# Mutating a nanobody against an ArsC family reductase

The target is an ArsC family reductase from Betaproteobacteria.

Target sequence: MPSVTLYSIPNCDTMKKARAWLAEHPLDVVFHDYKKQGVSPELIQGWLALGATLDTLLNRKGTTWRKLDDASRAQAEQPDGAVALMVAQPSLIKRPVLVCDGQVLVGFSDASYQAFFAGRL

Starting nanobody, numbered sequentially along the chain: QVQLQESGGGLVQPGGSLRLSCAASGFTVDDYSMSWVRQAPGEGREWVSSISSGGSSTYYADSVKGRFTIARDNVKNTLYLLMDSLKSDDTAVYYCARADSETFKRSWGQGTQVTVSS

The predicted pose of the binder on its target:
């Protein structure tokens, strides 16, 4: 049974949808609550090494982003700056982040999960 | 109440070195992500460097990598920026900043002027 790690804050709508989808399939799911457990720079670098990009990880559409000052938003334009910002403010990370079999998927849609898990179930 | 006071700026020749200090009060520096940000005349603020809470990770803008070092002294509750190989492009007012996870804004100091000129 494939092992899946799902990274998010709890109780957001996309997280609930992702967990419901995963529960309907033969998958061993581990949840990492990055609000409680934190986000290390090593975790972010691990996602990047698996193929995520800073642009896909950084949530520019959420309330946390809109509340940042201009200097913080400009900081996100540089790689180290974006990592520093996400470590300091984990709510800036798009949710959920899924890791399975050394591959990463950011965000949830039924179509993206169907495509990602094709041939893995 | 949160206060940040920068010092250590001045006039220096290209290739020279400076150490900036940021004395903090009203909070413990080690508990927060701390940053240096600079502003040249007529320009927006430019992020320079950050250090994570607990100090395990340091981050640098591409323009200063290999030349600047961010550090903290938990006994003195003070943040530092060690600047080496200074260039005219480094001329700016340098600000110390603390990230605030509750308000999503930074607390800022008053700044210290660094001028790199021959």
């Amino acid at each position: 049974m494939p092992s899946v790690t799902l990274y998010s804050i709890p109780n957001c709508d996309t997280m609930k949808k992702a967990r419901a989808w995963l529960a309907e399939h033969p998958l061993d799911v581990v949840f990492h609550d990055y609000k409680k457990q934190g986000v290390s720079p090593e975790l972010i670098q691990g996602w990047l090494a698996l193929g995520a990009t800073l642009d896909t990880l950084l949530n520019r559409k959420g309330t946390t982003w809109r509340k940042l000052d201009d200097a913080s938003r400009a900081q996100a334009e540089q790689p180290d700056g974006a990592v520093a910002l996400m470590v300091a403010q984990p709510s800036l990370i798009k949710r959920p982040v899924l890791v399975c079999d050394g591959q990463v998927l950011v965000g949830f849609s039924d179509a993206s999960y169907q495509a990602f898990f094709a041939g893995r179930l | 109440q949160v206060q940040l006071q920068e010092s250590g700026g001045g006039l220096v020749q290209p290739g020279g070195s400076l150490r900036l200090s940021c004395a903090a009060s009203g909070f413990t520096v080690d508990d927060y992500s701390m940053s240096w940000v600079r502003q040249a005349p007529g320009e927006g603020r430019e992020w320079v460097s950050s250090i994570s809470s607990g100090g395990s990770s340091t981050y640098y803008a591409d323009s200063v990598k290999g030349r600047f070092t961010i550090a903290r002294d938990n006994v003195k509750n003070t943040l530092y920026l060690l600047m080496d190989s200074l260039k005219s492009d480094d001329t700016a007012v340098y600000y110390c900043a603390r990230a605030d996870s509750e308000t999503f804004k930074r607390s800022w100091g008053q700044g210290t002027q660094v001028t790199v000129s021959s």

All structures and outcomes described here are computed predictions, not experimental measurements.

## S57Y+F104A

The mutant S57Y+F104A is predicted to bind better than the starting nanobody. In CDR2, S57 rests against target P41. The longer tyrosine keeps that contact and reaches target E42, packing against it and forming a hydrogen bond. In CDR3, F104 lies against target T64, K67 and Q89, whereas alanine retains only the packing with K67.

The tyrosine's extra reach is a plausible source of the gain, but the mutations are not tested separately. Both are carried forward, and this mutant becomes the incumbent, the best design so far and the base for the next mutations.

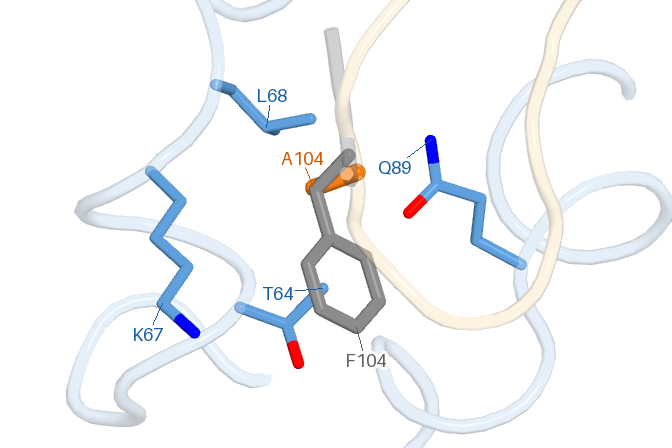
F104A beside target T64, K67, L68 and Q89, with the old side chain gray, the new one orange and target residues blue. Each close-up shows one of several predicted models, with close polar atoms joined by dashes; a bond that most other predictions lack is treated as absent in the text.

## Y57R+A104Q

With Y57R+A104Q, predicted binding is greatly reduced. Arginine replaces the ring lying against target P41 and E42, while glutamine enlarges the side chain beside target K67. Pairing arginine with a glutamate looks attractive, but no reliable binding mode emerges. Loss of the ring's flat packing surface may be responsible. The incumbent stays.

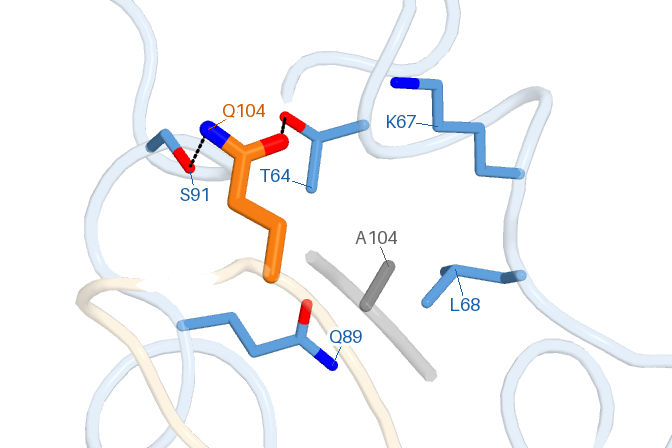
A104Q near target T64, K67, Q89 and S91.

## A104Q+R106Y

A104Q+R106Y leaves predicted binding essentially unchanged. Binder position 104 trades packing with target K67 for hydrogen bonds to target T64 and S91. Further along CDR3, R106 gives up its hydrogen bonds to target S72 and Q75, and the new tyrosine leans on target L68. Framework R45 also gains a salt bridge to target D69 and contact with A71.

Gains and losses apparently cancel, and neither mutation is kept. The tolerance of Q104 here suggests that Y57R is the more damaging half of the previous mutant.

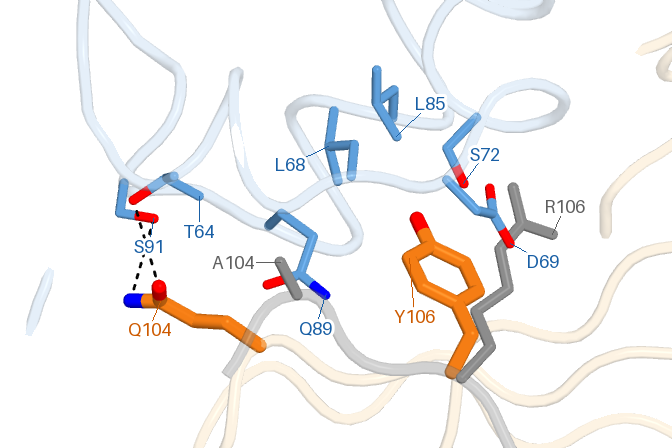
A104Q+R106Y among target T64, L68, D69, S72 and S91.

## Y59V

Y59V is predicted to bind far worse. The incumbent's Y59, in CDR2, covers target D80, V83 and A84 along a helix, and with valine the nanobody cannot be placed with confidence. Valine is hydrophobic, but probably too short to span this patch. Because the mutation comes alone, the loss belongs to position 59.

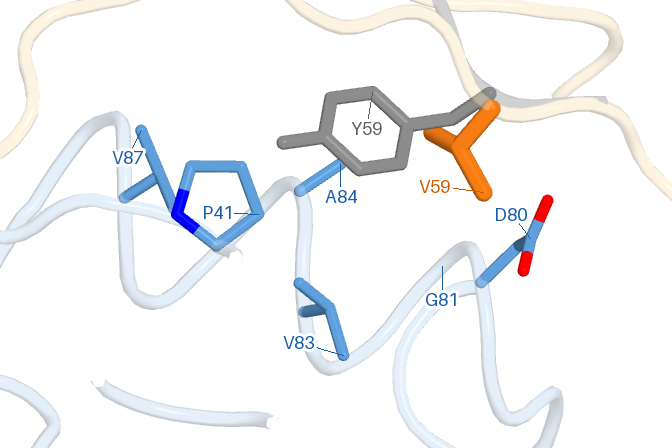
Y59V laid onto the incumbent's pose, facing target D80, V83 and A84.

## S101R+A104R

Predicted binding drops steeply with S101R+A104R. Both CDR3 residues are small in the incumbent: S101 grazes target A88 and Q89, and A104 sits against target K67. The mutant yields no dependable structure to inspect. Long, positive side chains could crowd the loop or be repelled by that target lysine.

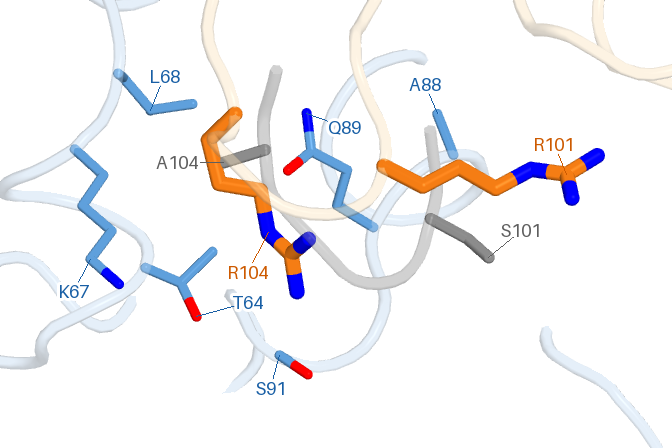
S101R+A104R near target T64, K67, A88 and Q89.

## Y59L+R106T

Y59L+R106T is predicted to bind much worse. It removes the ring over target D80, V83 and A84 together with the arginine that hydrogen-bonds to target S72 and Q75, leaving the modelled complex uncertain. Y59V makes position 59 a suspect, although threonine's short reach at 106 may contribute.

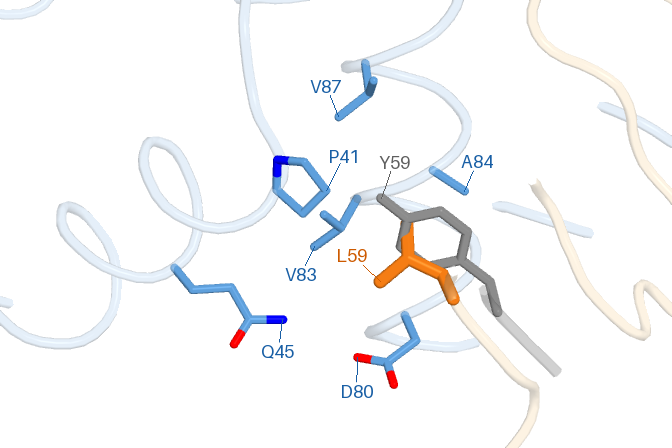
Y59L opposite target P41, D80, V83 and A84.

## Y57I+Y59A

For Y57I+Y59A, predicted binding is sharply reduced. The CDR2 tyrosines together cover target P41, E42, D80, V83 and A84. Isoleucine has no hydroxyl to offer E42, and alanine supplies little of a ring's surface. These losses probably explain why no convincing pose is found, and the incumbent keeps both tyrosines.

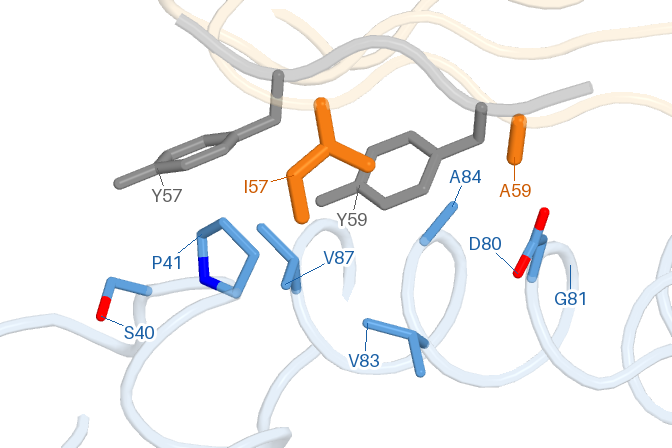
Y57I+Y59A alongside target P41, D80, V83 and A84.

## S101Y+T103W

The mutant S101Y+T103W is predicted to bind worse. In the incumbent's CDR3, S101 only skims target A88 and Q89, and T103 only skims target K67. Aromatic rings might seem a way to enlarge such marginal contacts, but the mutant has no well-defined placement. There may be too little room, or the loop may change shape.

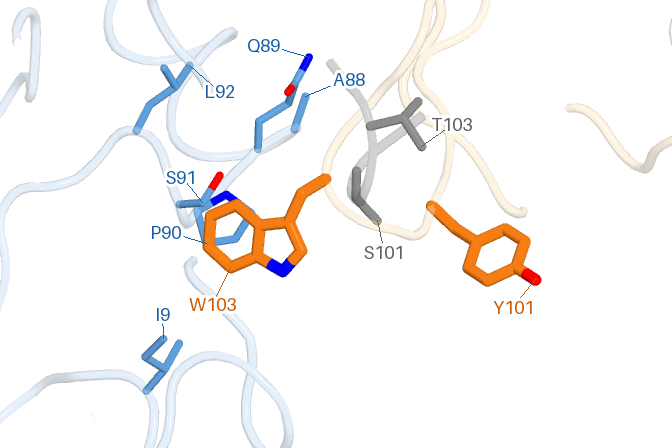
S101Y+T103W laid onto the incumbent's pose, near target I9, A88, Q89 and P90.

## S33K

S33K alone greatly reduces predicted binding. The small CDR1 serine sits against target A88, whose methyl group offers nothing to balance a charge. With lysine, the complex is not reliably modelled, plausibly because a long, charged side chain is forced into a tight, nonpolar spot. Serine stays.

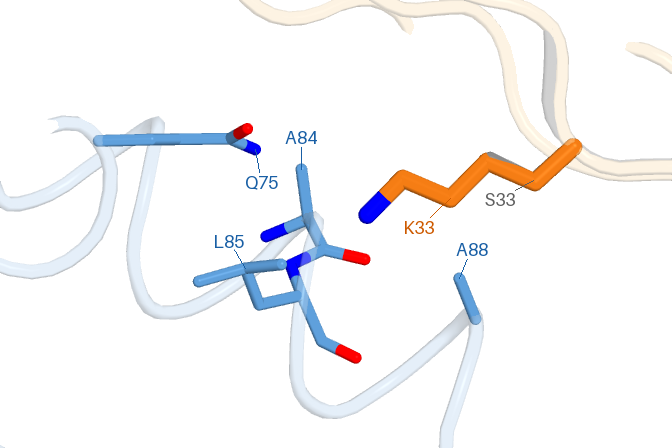
S33K laid onto the incumbent's pose, with target Q75, A84, L85 and A88.

## R106S

Predicted binding is about the same with R106S. Serine loses the arginine's hydrogen bonds to target S72 and Q75 and merely brushes target D69 and S72, while framework R45 picks up contact with target A71. The lost bonds seem to be worth little here, perhaps because water satisfies these polar groups nearly as well, or because R45 compensates. The mutation is not adopted.

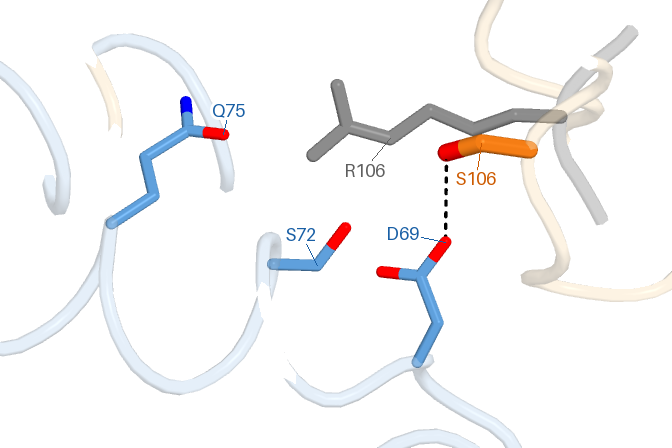
R106S beside target D69, S72 and Q75.

## Y57F+T103D

Y57F+T103D is predicted to bind worse, and the nanobody docks differently. F57 leaves target P41 and E42 for a faint contact with target D80. Binder position 103, previously just touching target K67, has no steady partner, so the opposite charges produce no lasting salt bridge. Losing the hydroxyl that bonds to E42 may loosen the original pose, but the aspartate could also drive the shift.

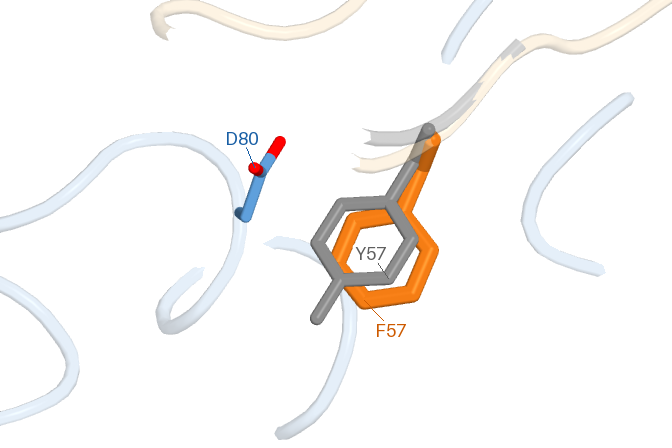
Y57F near target D80, with the incumbent laid onto the mutant's pose.

## S50Y+R106K

S50Y+R106K brings a large reduction in predicted binding, with no trustworthy pose. In the incumbent, S50 of CDR2 lightly touches target Q75 and A84, and R106 hydrogen-bonds to target S72 and Q75. Lysine preserves the charge at a position that tolerates even serine. Suspicion therefore falls on Y50, which may be too bulky for the space between the proteins.

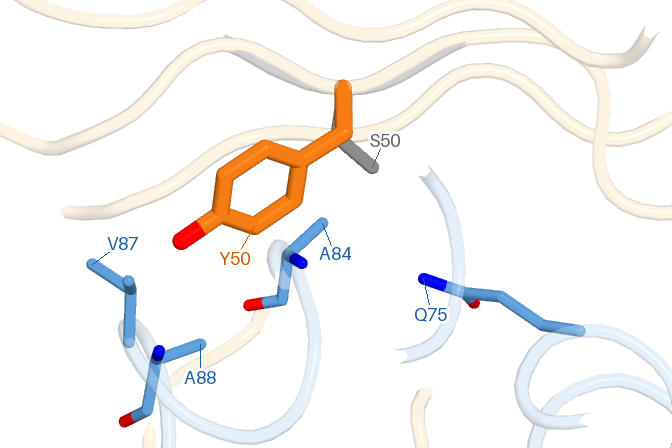
S50Y laid onto the incumbent's pose, with target Q75, A84, V87 and A88.

## S52A+R106Y

Predicted binding is improved by S52A+R106Y. S52 in CDR2 has no consistent partner, whereas alanine makes light contact with target P41 and V87, nonpolar neighbors that suit a methyl group. Y106 exchanges the arginine's hydrogen bonds for glancing contacts with target S72, Q75 and L85, and binder A104 loses its packing against target K67.

These sparse contacts do not readily explain the gain, and neither mutation can be credited alone. Both join Y57 and A104 in the new incumbent.

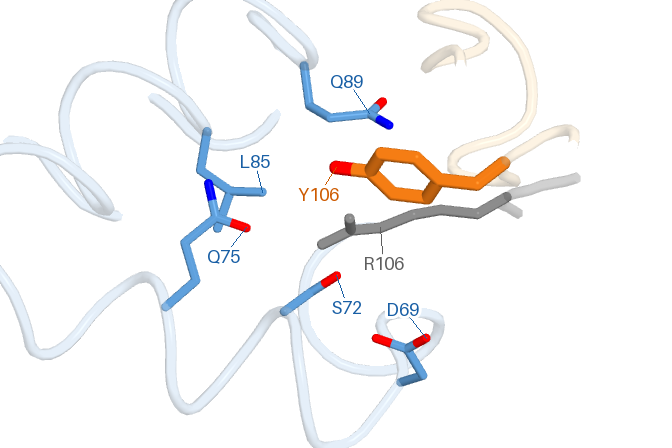
R106Y near target D69, S72, Q75 and L85.

## Y59L+A104K

Y59L+A104K is predicted to bind worse than the new incumbent. Leucine still meets target D80, V83 and A84, and K104, like the alanine before it, makes only slight contacts around target T64 and Q89. Binder W47 and A52 gain packing against target A84 and P41 respectively, but binder Y57 loses its hydrogen bond to target E42. Touching the same residues may not reproduce the tyrosine's fit, though the lysine could share the blame.

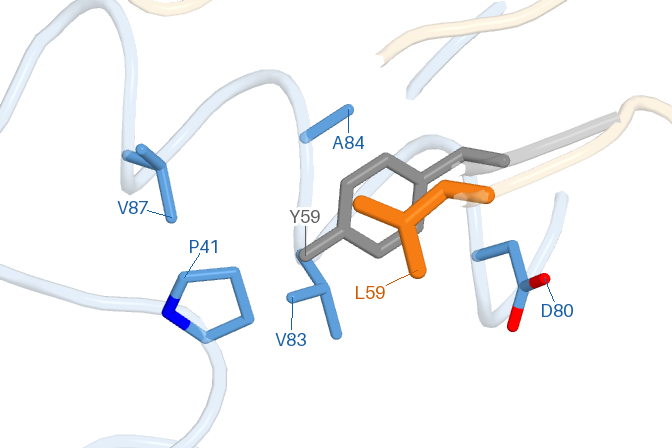
Y59L with target P41, D80, V83, A84 and V87.

## A99Y

A99Y is predicted to bind far better. The CDR3 alanine scarcely reaches target A88 and Q89, whereas tyrosine packs against L85, A88 and Q89 and hydrogen-bonds to Q89. The ring appears to fill unused space along the helix while its polar capacity suits the glutamine.

The rest of the loop engages too. Binder S101 forms a backbone hydrogen bond to target Q89, binder A104 again rests on target K67, and binder K105 hydrogen-bonds to the backbone of K67. Binder S33 gives up its packing with target A88. Y99 is carried forward in the new incumbent.

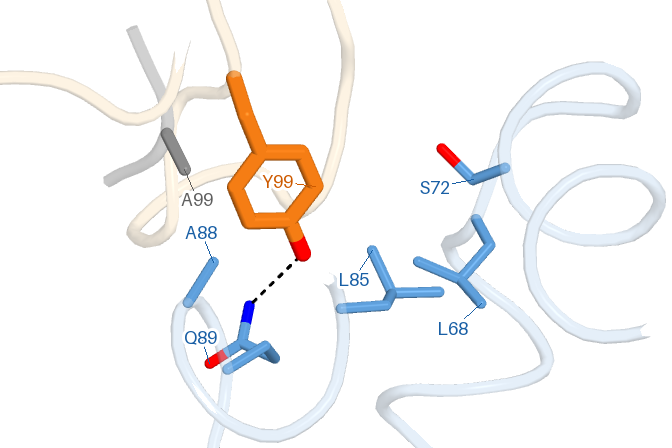
A99Y among target L68, S72, L85, A88 and Q89.

## Y59V in the Y99 background

Made in this incumbent, Y59V reduces predicted binding. Valine keeps contact with target D80 but loses V83 and A84. Binder Y57 takes over those residues and lets go of target E42, while framework W47 loses its packing with target D80. Shortening one side chain seems to draw its neighbor into the gap. The penalty is milder than before, possibly because CDR3 now helps hold the pose.

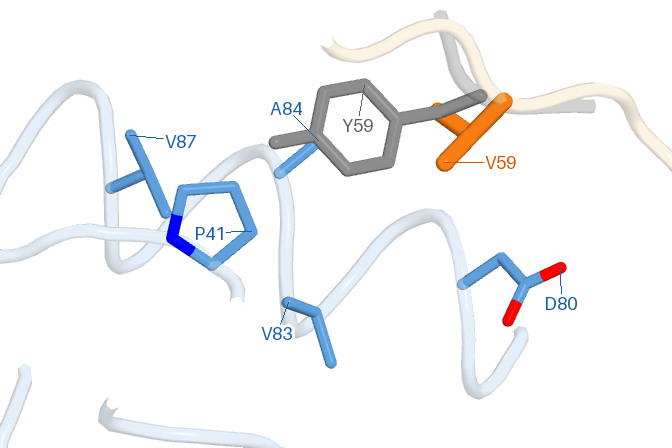
Y59V beside target P41, D80, V83 and A84.

## Y99I+Y106R

Y99I+Y106R is predicted to bind much worse. Isoleucine still touches target A88 and Q89 but loses L85 and the hydrogen bond to Q89. In the incumbent, Y106 now makes a backbone hydrogen bond to target D69 and also bonds to target Q75; arginine bonds to target S72 instead.

The hydrogen bonds from binder S101 and K105 disappear, as does the packing of framework W108 against target A71. This fits the idea that Y99 organizes CDR3, although Y106R may add to the loss.

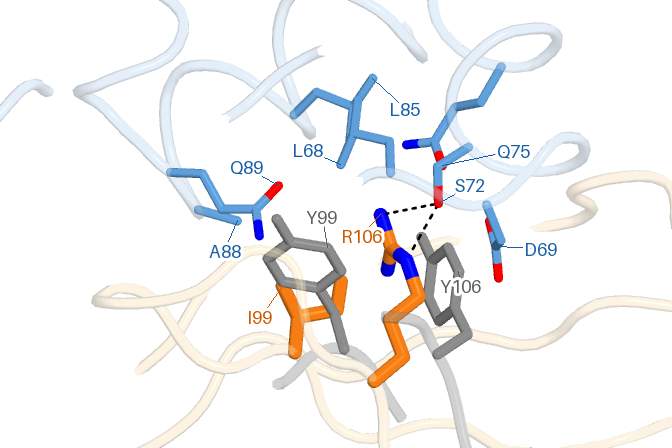
Y99I+Y106R with target D69, S72, Q75, L85, A88 and Q89.

## Y59I+S101Y

Predicted binding is greatly reduced with Y59I+S101Y. Isoleucine replaces the ring over target D80, V83 and A84, and tyrosine adds bulk where S101 makes its backbone hydrogen bond to target Q89. The mutant's placement is too uncertain to separate the effects, but similar changes at both positions appear in earlier unfavorable mutants. The incumbent stands.

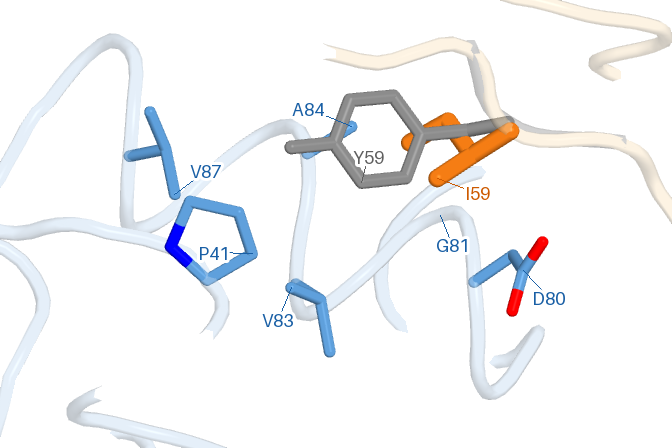
Y59I laid onto the incumbent's pose, facing target D80, V83 and A84.

## The final design and what the target wants

The best design carries S52A+S57Y+A99Y+F104A+R106Y. It is predicted to bind far better than the starting nanobody, with a confidently modelled interface.

Final sequence: QVQLQESGGGLVQPGGSLRLSCAASGFTVDDYSMSWVRQAPGEGREWVSSIASGGSYTYYADSVKGRFTIARDNVKNTLYLLMDSLKSDDTAVYYCARYDSETAKYSWGQGTQVTVSS

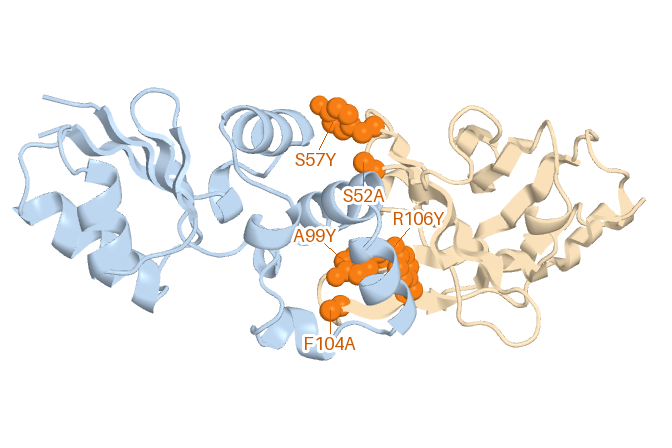
The final complex, with the target pale blue, the binder pale orange and side chains that differ from the start as orange spheres.

The predictions favor tyrosines at binder positions 57, 59 and 99, where a broad ring can lie on helical surface next to a polar residue. Y57 meets target P41 and E42, Y59 covers target D80, V83 and A84, and Y99 spans target L85, A88 and Q89. Single mutations support the choices at 59 and 99, while the evidence at 57 comes from paired changes.

The framework adds contacts that no mutation tests. W47 lies against target Q75, Q78, D80 and G81, and W108 against target A71. Binder Y60 and D62 make backbone hydrogen bonds to target D80 and Q78 respectively, and binder K65 forms a salt bridge with D80. In CDR3, S101 engages target Q89, while A104 and K105 engage target K67. Binder position 106 appears more permissive, at least before Y99 is introduced, and ends as a tyrosine bonded to target D69 and Q75.

Around these anchors, the favored designs keep small residues at binder positions 33, 50, 52, 101 and 104. The predictions argue against aliphatic replacements for the anchoring tyrosines and against lysine at 33. Less directly, they discourage bulk at 50, 101 and 103 and positive charge at 104.